The target is UPF0122 protein KQ78_00740, from Candidatus Izimaplasma.

Target sequence: MDILEKALGIIELYDLYQALLTDKQKEYFESYYFDNFSITEISENMNVSRNAIHDQLKKTVNKLNDFEEKLNLKRLGKERKNIINKLIDVSKDEEVIGLLTELKKVE

Starting antibody Fv, numbered sequentially along each chain: VH: EVKLDETGGGLVQPGRPMKLSCVASGFEEGISSINWVRQSPEKGLEWVAQIFIFLFSSETYYSDSVKGRFTISRDDSKSSVYLQMNNLRAEDMGIYYCTSREDDLYYWGQGTLVTVSA VL: DVVMTQTPLSLPVSLGDQASISCRSSQSLLDSDGNTYLHWYLQKPGQSPKLLIYKVSNRASGVPDRFSGSGSGTDFTLKISRVEAEDLGVYFCSQDFSDTVTFGGGTKLEIK

Folding the sequences together gives this model.
């Protein structure tokens, strides 16, 4: 339960910060989390030890957490979405609601 | 700081089971790797089993000498990893350590003695 | 499995001497990430092994600079520039490059 929330949170951080990762870091992360390869399958496919893959996955997660600690894109984005939703809820102007809906998509 | 405490060792007759526990503290992440390593005068340090712990899954691996007899498992609510040892043999005798790798740092528990005697 | 061969098995020294321990692996421990997965441990009597050196030459926290590691590929050396009483015990090399972690047979550093 708590572990599942952390896993989903890390995937969200990946979506926000993947451009700041190396190509190899992205390849290992996507193979494990998106393509559902086991660490053994990744090891065989890339001819790299299981320990090295696990180390890279751990380093990548640590880097994503560090990016969020310093940049706060997830936290600030959540706060902005909450404010936008409140504005939509109280607005009666269809043009304003439309603009707020478009603004929410940019984030 | 990571700390590892093994318990559950003792005297056991050949063919009988025994369960070792490793309580791990100081882990902040959901991704870790825990190994069981045993030490005997005859074979020195010998890797036994490994669990890779991922955010919502785990993968286990065993040395050929224990495959099919030993099972490694986890209980996150107790911050614990277990080694269930079935059909123990004389060659399984030794000091069992749980070890962990965190950011190029390797931590070892104090060890628990397993004696297999008829 | 990757075989780790340590020499010597026993290394008698006087306090203040230099000491050198060799470890050889049956295959290269250099990974595609540029790291070499060779580590050194010290096991003092009655204690569990403790990490001294990781990835060939990096000292673990709290390890004095009289300990140094070197080597590449399959041949590795641990050196102690001035042996102190607290350095006595059994030294192990290990590798976790392969999927099966393996250890050297140990080198006992002891007083002459």
């Amino acid at each position: 339960m708590d572990i599942l929330e952390k896993a989903l949170g890390i995937i969200e951080l990946y979506d926000l910060y993947q451009a700041l990762l190396t190509d190899k870091q992205k390849e290992y992360f996507e193979s494990y989390y998106f393509d559902n390869f086991s660490i053994t399958e990744i090891s065989e496919n890339m001819n790299v030890s299981r320990n090295a893959i696990h180390d890279q996955l751990k380093k990548t997660v640590n880097k994503l957490n560090d990016f969020e600690e310093k940049l706060n894109l997830k936290r600030l984005g959540k706060e902005r979405k909450n404010i936008i939703n409140k504005l939509i809820d109280v607005s009666k102007d269809e043009e304003v609601i439309g603009l707020l809906t478009e603004l929410k998509k940019v984030e | 700081e990571v700390k590892l405490d093994e318990t559950g060792g003792g005297l056991v007759q050949p063919g009988r089971p025994m369960k070792l526990s490793c309580v791990a503290s100081g882990f902040e992440e959901g991704i870790s790797s825990i190994n069981w390593v045993r030490q005997s005068p005859e074979k020195g340090l010998e890797w036994v089993a490994q669990i890779f712990i991922f955010l919502f899954s785990s993968e286990t691996y065993y040395s050929d000498s224990v495959k099919g007899r030993f099972t490694i498992s986890r209980d996150d609510s107790k911050s614990s990893v277990y080694l269930q040892m079935n059909n123990l043999r004389a060659e399984d005798m030794g000091i069992y350590y749980c070890t962990s790798r965190e950011d190029d740092l390797y931590y070892w528990g104090q060890g628990t003695l397993v004696t297999v005697s008829a | 499995d990757v075989v780790m061969t340590q020499t010597p098995l026993s290394l008698p020294v006087s306090l203040g001497d230099q000491a050198s321990i060799s470890c050889r692996s049956s295959q290269s421990l250099l990974d595609s990430d540029g790291n070499t997965y060779l580590h050194w441990y010290l096991q003092k009597p009655g204690q569990s092994p403790k990490l001294l050196i990781y990835k060939v030459s990096n000292r673990a926290s709290g390890v004095p600079d009289r300990f140094s590691g070197s080597g590449s590929g399959t041949d590795f050396t641990l050196k102690i520039s001035r042996v102190e009483a607290e350095d006595l015990g059994v030294y192990f090399c290990s590798q976790d490059f392969s999927d099966t972690v393996t250890f050297g047979g140990g080198t006992k550093l002891e007083i002459k």

Every structure and effect described here is predicted, with no binding measurements involved.

The first trial changes heavy leucine 55 to glutamate and heavy arginine 101 to tyrosine, and the result is expected to be a stronger binder. Heavy Leu55 packed against the target's Ala7, Ile10 and Tyr33, whereas glutamate only grazes Ile10, Val61 and Asn65. Heavy 101 trades a salt bridge to target Asp55 for packing on Asn51. The pose shifts, adding hydrogen bonds to target Asn62 and His54 and easing like-charge pairings, which may explain the gain. Both mutations enter the working design.

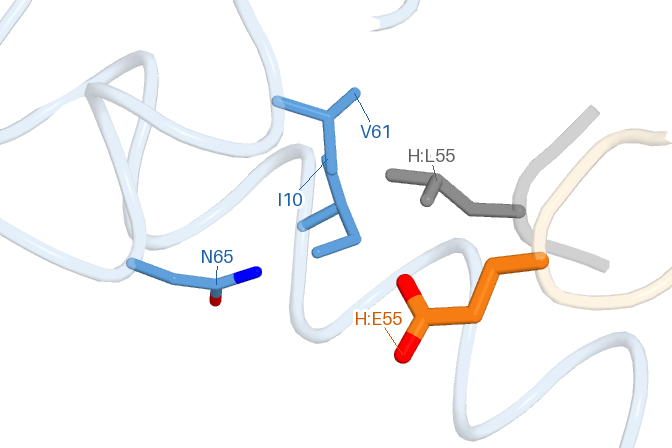
Heavy leucine 55 to glutamate near target Ile10, Val61 and Asn65, with the old side chain gray and overlaid on the new pose, the new one orange and target residues blue. Each close-up shows one of several predicted models, with close polar atoms joined by dashes; a bond that most other predictions lack is treated as absent in the text.

Changing light aspartate 33 to glutamate and light serine 98 to glycine is expected to help. The longer acid keeps the salt bridge to target Lys24 while reaching Tyr28 for a hydrogen bond and Val48 for packing. Light 98 has no steady contact either way, so reach is a plausible but unisolated cause. Both are kept.

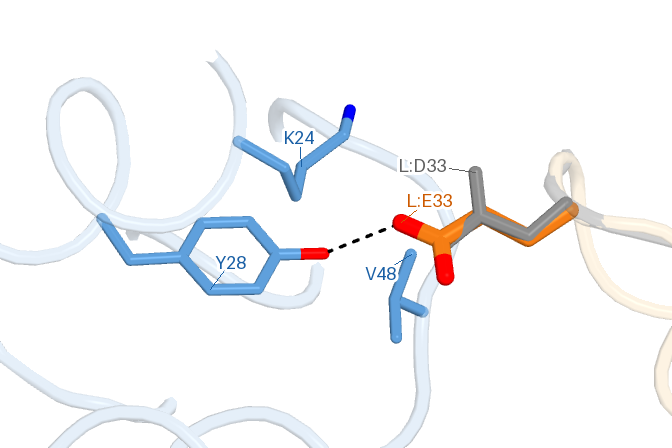
Light aspartate 33 to glutamate, with target Lys24, Tyr28 and Val48.

With heavy glycine 30 to phenylalanine and heavy aspartate 103 to tryptophan, the antibody is expected to be a much weaker binder. Heavy 30 loses its backbone hydrogen bond to target Lys58, and tryptophan replaces a salt bridge to target Lys59 with packing. Bulky rings may suit these lysines poorly. Neither is kept.

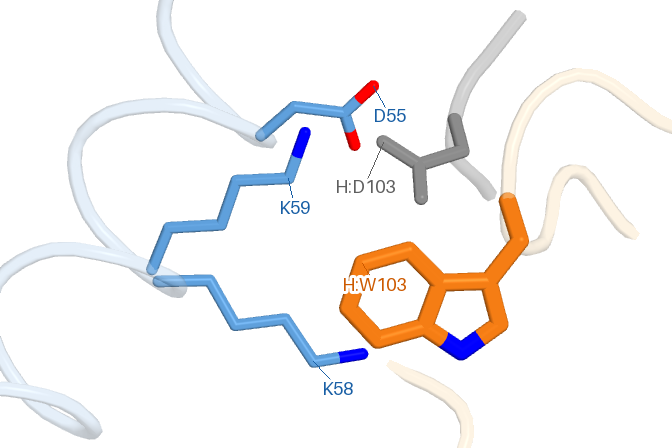
Heavy aspartate 103 to tryptophan, with target Asp55, Lys58 and Lys59.

The next trial combines heavy serine 33 to asparagine, heavy phenylalanine 52 to leucine, heavy phenylalanine 56 to glycine and light phenylalanine 97 to leucine. Together they are expected to help. Heavy 33 still only brushes target His54, and heavy 56 gives up packing on Lys6 and Ile10. Heavy Leu52 retains target Ile39 and His54, while light Leu97 retains Val48 and Ser49. Removing the rings may let neighbors settle: heavy Ser32 and Gln50 gain hydrogen bonds to target Lys58 and Arg50, respectively. All four join the working design.

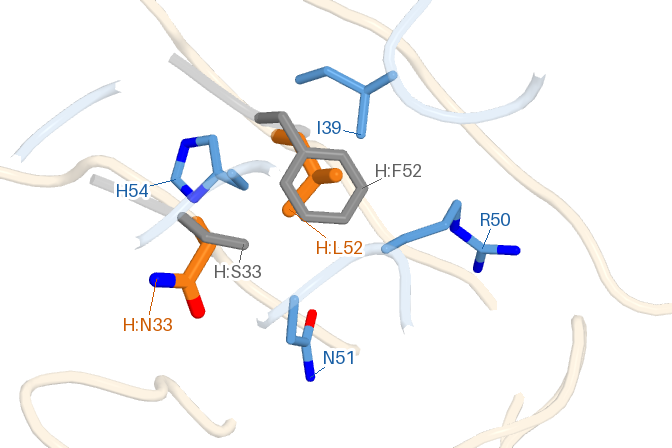
Heavy phenylalanine 52 to leucine and serine 33 to asparagine, with target Ile39, Arg50, Asn51 and His54.

Heavy isoleucine 53 to threonine with heavy serine 57 to isoleucine is expected to make little difference. Heavy 53 bonds to target His54 through its backbone, which threonine preserves. Heavy Ile57 adds packing on target Ile3, while heavy Glu59 slips off target Ser38. The working design stands.

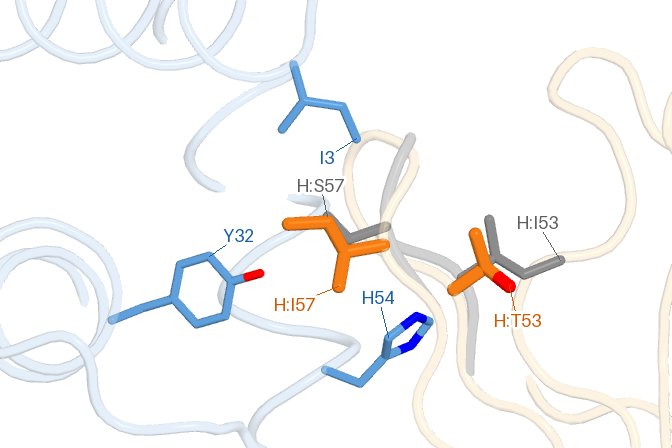
Heavy serine 57 to isoleucine and isoleucine 53 to threonine, with target Ile3, Tyr32 and His54.

No real change is expected from heavy serine 58 to aspartate plus light serine 32 to glycine. Heavy 58 makes no lasting contact in either form. Light Gly32 loses serine's hydrogen bond to the target's Met46 backbone but keeps the backbone pairing with Asn47, so the hydroxyl looks dispensable. Neither is adopted.

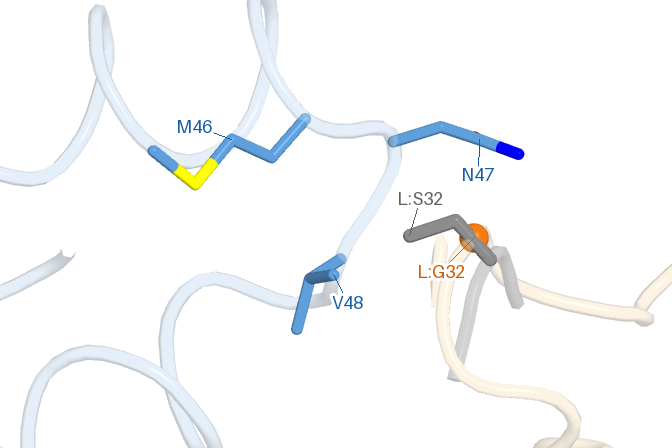
Light serine 32 to glycine, with target Met46, Asn47 and Val48.

Heavy isoleucine 53 to threonine, light glutamate 33 to aspartate, light tyrosine 37 to glutamine and light glycine 98 to serine are expected to be neutral together. The backbone bond to target His54 survives, and light Asp33 reaches both Lys24 and Tyr28. Light 37 stops packing on target Ser49 and Ala52, and light 98 stops grazing Arg50, perhaps offset by a salt bridge from light Asp99 to that arginine. The set is dropped, though it cautions against treating glutamate at light 33 as essential.

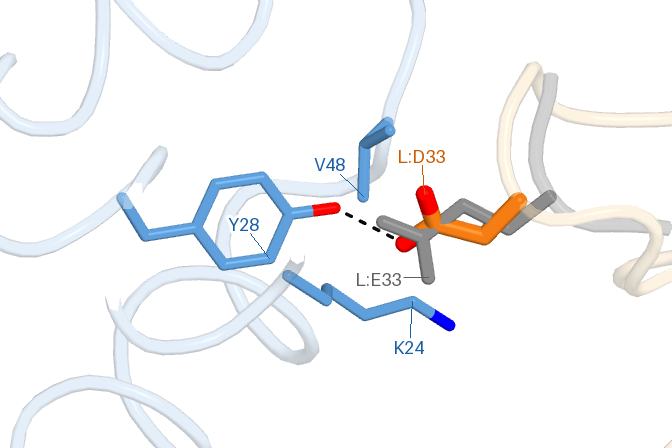
Light glutamate 33 to aspartate, with target Lys24, Tyr28 and Val48.

Pairing heavy asparagine 33 to phenylalanine with light aspartate 31 to leucine is expected to hurt. The ring packs on target Asn51, but the leucine merely skims Asn47 and Ser49. Nearby, light Ser32 and Glu33 lose their hydrogen bonds to target Met46, Asn47 and Tyr28, suggesting a disturbed loop. Both are discarded.

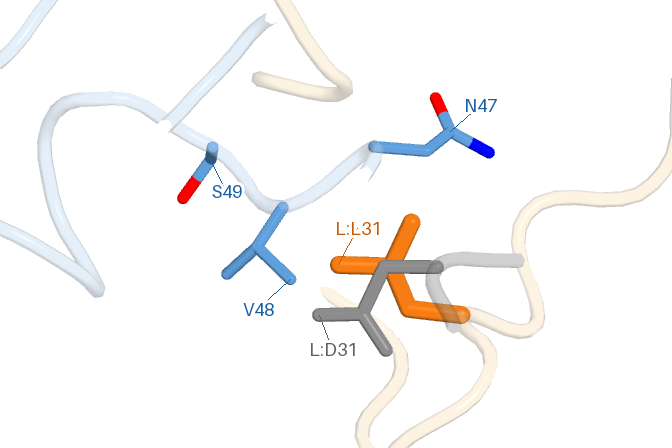
Light aspartate 31 to leucine, with target Asn47, Val48 and Ser49.

Light serine 32 to glycine with light aspartate 99 to glutamate is expected to leave binding about the same. Glycine again loses the bond to target Met46. Light Glu99, like aspartate, sits near the negative charge of target Glu44 and holds Arg50 through its backbone. Nothing carries forward.

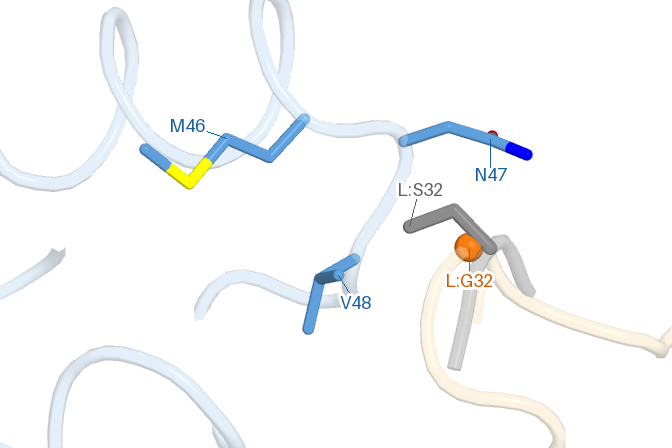
Light serine 32 to glycine, with target Met46, Asn47 and Val48.

Changing heavy glutamine 50 to aspartate and heavy glutamate 55 to tyrosine is expected to give a weaker binder. Heavy Tyr55 keeps target Ile10, adds packing on Val61 and hydrogen-bonds to Asn65. Heavy Asp50, however, swaps hydrogen bonds to target Arg50 and Asn51 for a salt bridge to Arg50, and heavy Tyr61 loses its bond to target Thr40. The broken polar network may outweigh the additions. The pair is rejected.

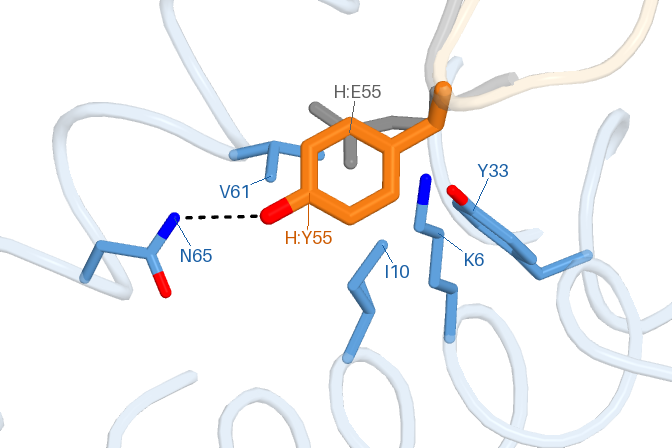
Heavy glutamate 55 to tyrosine, with target Ile10, Val61 and Asn65.

Light serine 32 to glycine alongside light aspartate 99 to leucine is expected neither to help nor to hurt. Glycine behaves as before. Leucine packs on target Glu44, removing the like-charge pairing, and keeps the backbone bond to Arg50, though light Leu97 leaves target Ser49. The backbone seems to be what counts at light 99. The working design is unchanged.

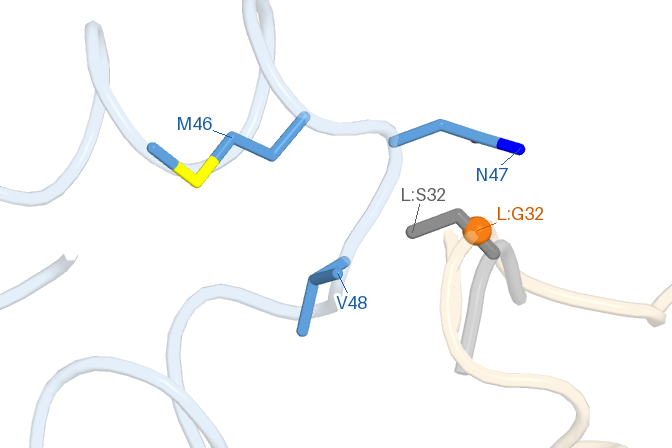
Light serine 32 to glycine, with target Met46, Asn47 and Val48.

Heavy isoleucine 53 to leucine, heavy serine 57 to leucine, light aspartate 31 to leucine and light leucine 97 to histidine are collectively expected to hurt. The backbone bond to target His54 persists, and heavy Leu57 and light Leu31 pack on target Ile3 and Asn47, respectively. But light His97 loses snug contact with target Val48 and Ser49, and heavy Glu59 lets go of target Ser38 and Ile39. Either loss could contribute, and none of the mutations stays.

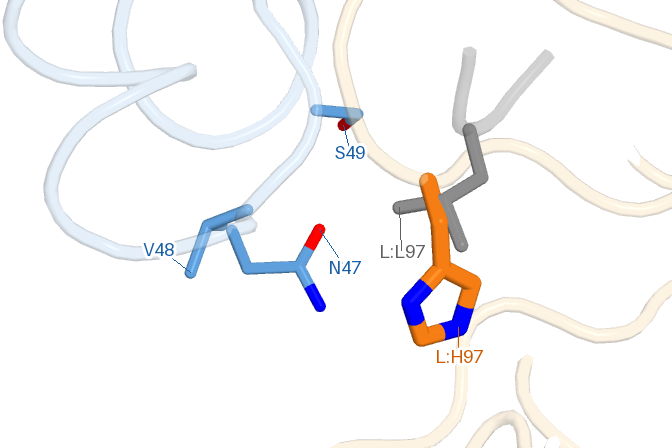
Light leucine 97 to histidine, with target Asn47, Val48 and Ser49.

Similar binding is expected after heavy phenylalanine 54 to tyrosine and light tyrosine 37 to leucine. The heavy-chain ring still nestles among target Tyr32, Tyr33, Leu57, Lys58 and Val61, now hydrogen-bonding to Tyr33. Light Leu37 gives up packing on target Ser49 and Ala52, so the effects may cancel. Neither is retained.

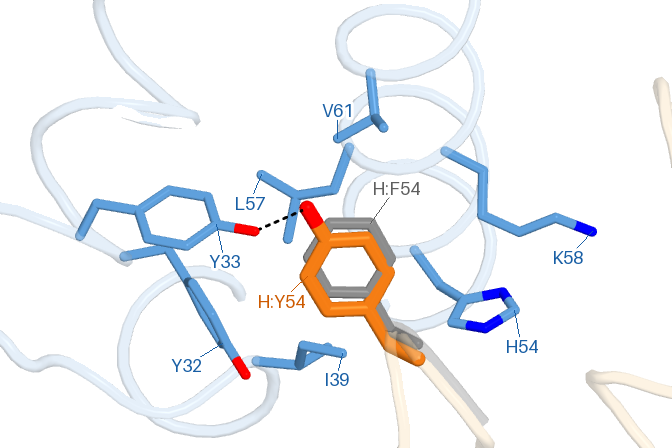
Heavy phenylalanine 54 to tyrosine, with target Tyr32, Tyr33, Leu57, Lys58 and Val61.

Light glutamate 33 to aspartate with light leucine 97 to tyrosine is expected to change little. Both residues loosen from target Val48, and hydrogen bonds to Tyr28, Met46 and Asn47 disappear, as does the salt bridge to Lys59. The contacts do not explain why this costs so little. The working design remains.

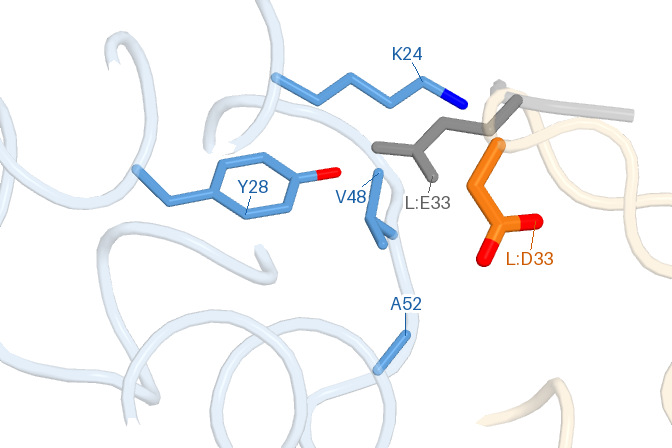
Light glutamate 33 to aspartate, with target Lys24, Tyr28, Val48 and Ala52.

A weaker binder is expected from heavy glutamate 59 to histidine plus light glutamate 33 to aspartate. Histidine still packs on target Ile39 but loses Ser38 and the hydrogen bond to Ile39's backbone. Light Asp33 has no steady contact, and links to target Lys59, Asn47 and Asn51 go too. Since light Asp33 was tolerated earlier, heavy 59 is the likelier cause. Both are set aside.

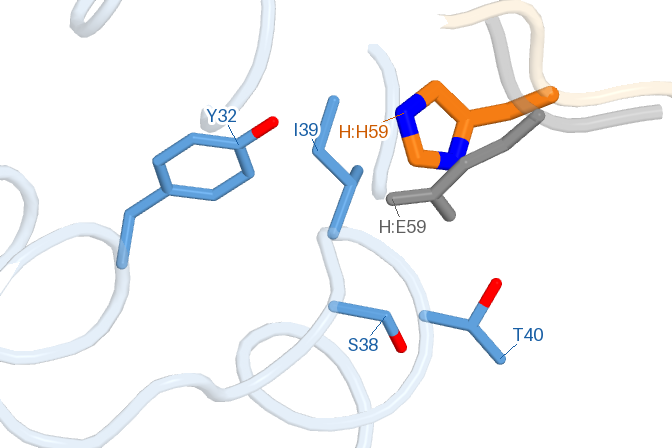
Heavy glutamate 59 to histidine, with target Ser38, Ile39 and Thr40.

Light serine 32 to glycine and light glycine 98 to serine are expected to have little net effect. The bond to target Met46 goes, and light 98 no longer brushes target Arg50, which gains a salt bridge from light Asp99. Glycine at light 98 therefore looks optional. The working design holds.

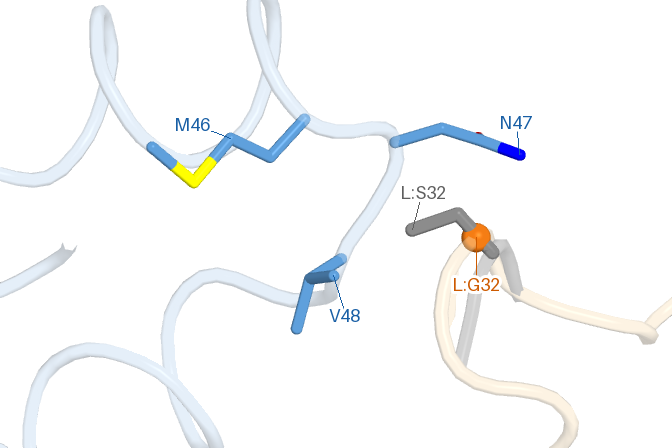
Light serine 32 to glycine, with target Met46, Asn47 and Val48.

Heavy serine 57 to isoleucine with light serine 32 to glycine is expected to be about neutral. Packing on target Ile3 is gained, the bond to Met46 is lost and the backbone pairing with Asn47 remains. Neither side chain appears decisive, and neither mutation is kept.

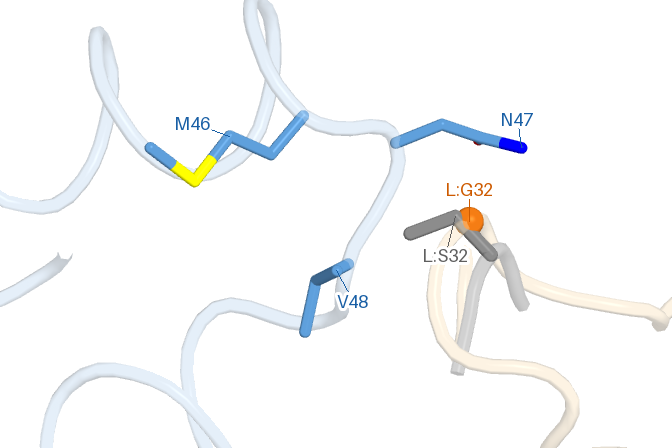
Light serine 32 to glycine, with target Met46, Asn47 and Val48.

The best design overall comes from the fourth trial and carries the mutations of the first, second and fourth. It has a confidently modelled interface and is expected to be a much stronger binder than the starting antibody.

Its sequence: VH: EVKLDETGGGLVQPGRPMKLSCVASGFEEGISNINWVRQSPEKGLEWVAQILIFEGSSETYYSDSVKGRFTISRDDSKSSVYLQMNNLRAEDMGIYYCTSYEDDLYYWGQGTLVTVSA VL: DVVMTQTPLSLPVSLGDQASISCRSSQSLLDSEGNTYLHWYLQKPGQSPKLLIYKVSNRASGVPDRFSGSGSGTDFTLKISRVEAEDLGVYFCSQDLGDTVTFGGGTKLEIK

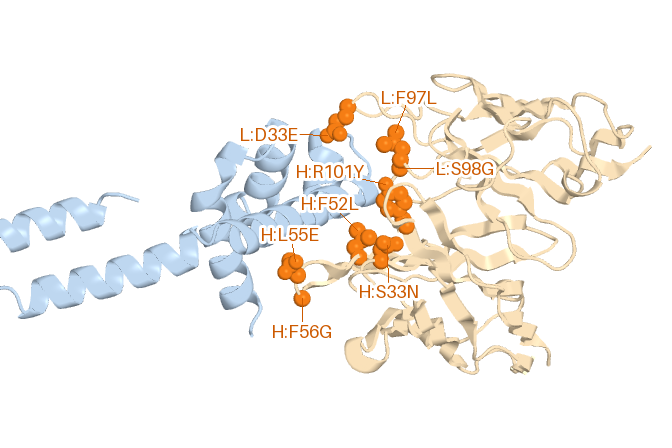
The final complex, with the target pale blue, the binder pale orange and side chains that differ from the start as orange spheres.

The predictions favor polar contacts around a compact hydrophobic patch. On the heavy chain, that means an aromatic ring at 54 against target Tyr32, Tyr33, Leu57 and Val61, and leucine at 52 on target Ile39 and His54. Heavy Gln50, Glu59 and Tyr61 supply hydrogen bonds to target Arg50, Asn51, Ile39 and Thr40. Heavy Tyr101 covers target Asn51 and Asp55, while heavy Ser32 and Asp103 meet target Lys58 and Lys59.

On the light chain, they favor an acid at 33 near target Lys24 and Tyr28, and leucine at 97 on Val48 and Ser49, though tyrosine is tolerated. Heavy 53 and light 32 and 99 work largely through their backbones and accept other side chains.

Although each was tried only in combination, the predictions argue against bulky rings at heavy 30, 33 and 103, leucine at light 31, and mutations that break the hydrogen bonds of heavy 50 and 59.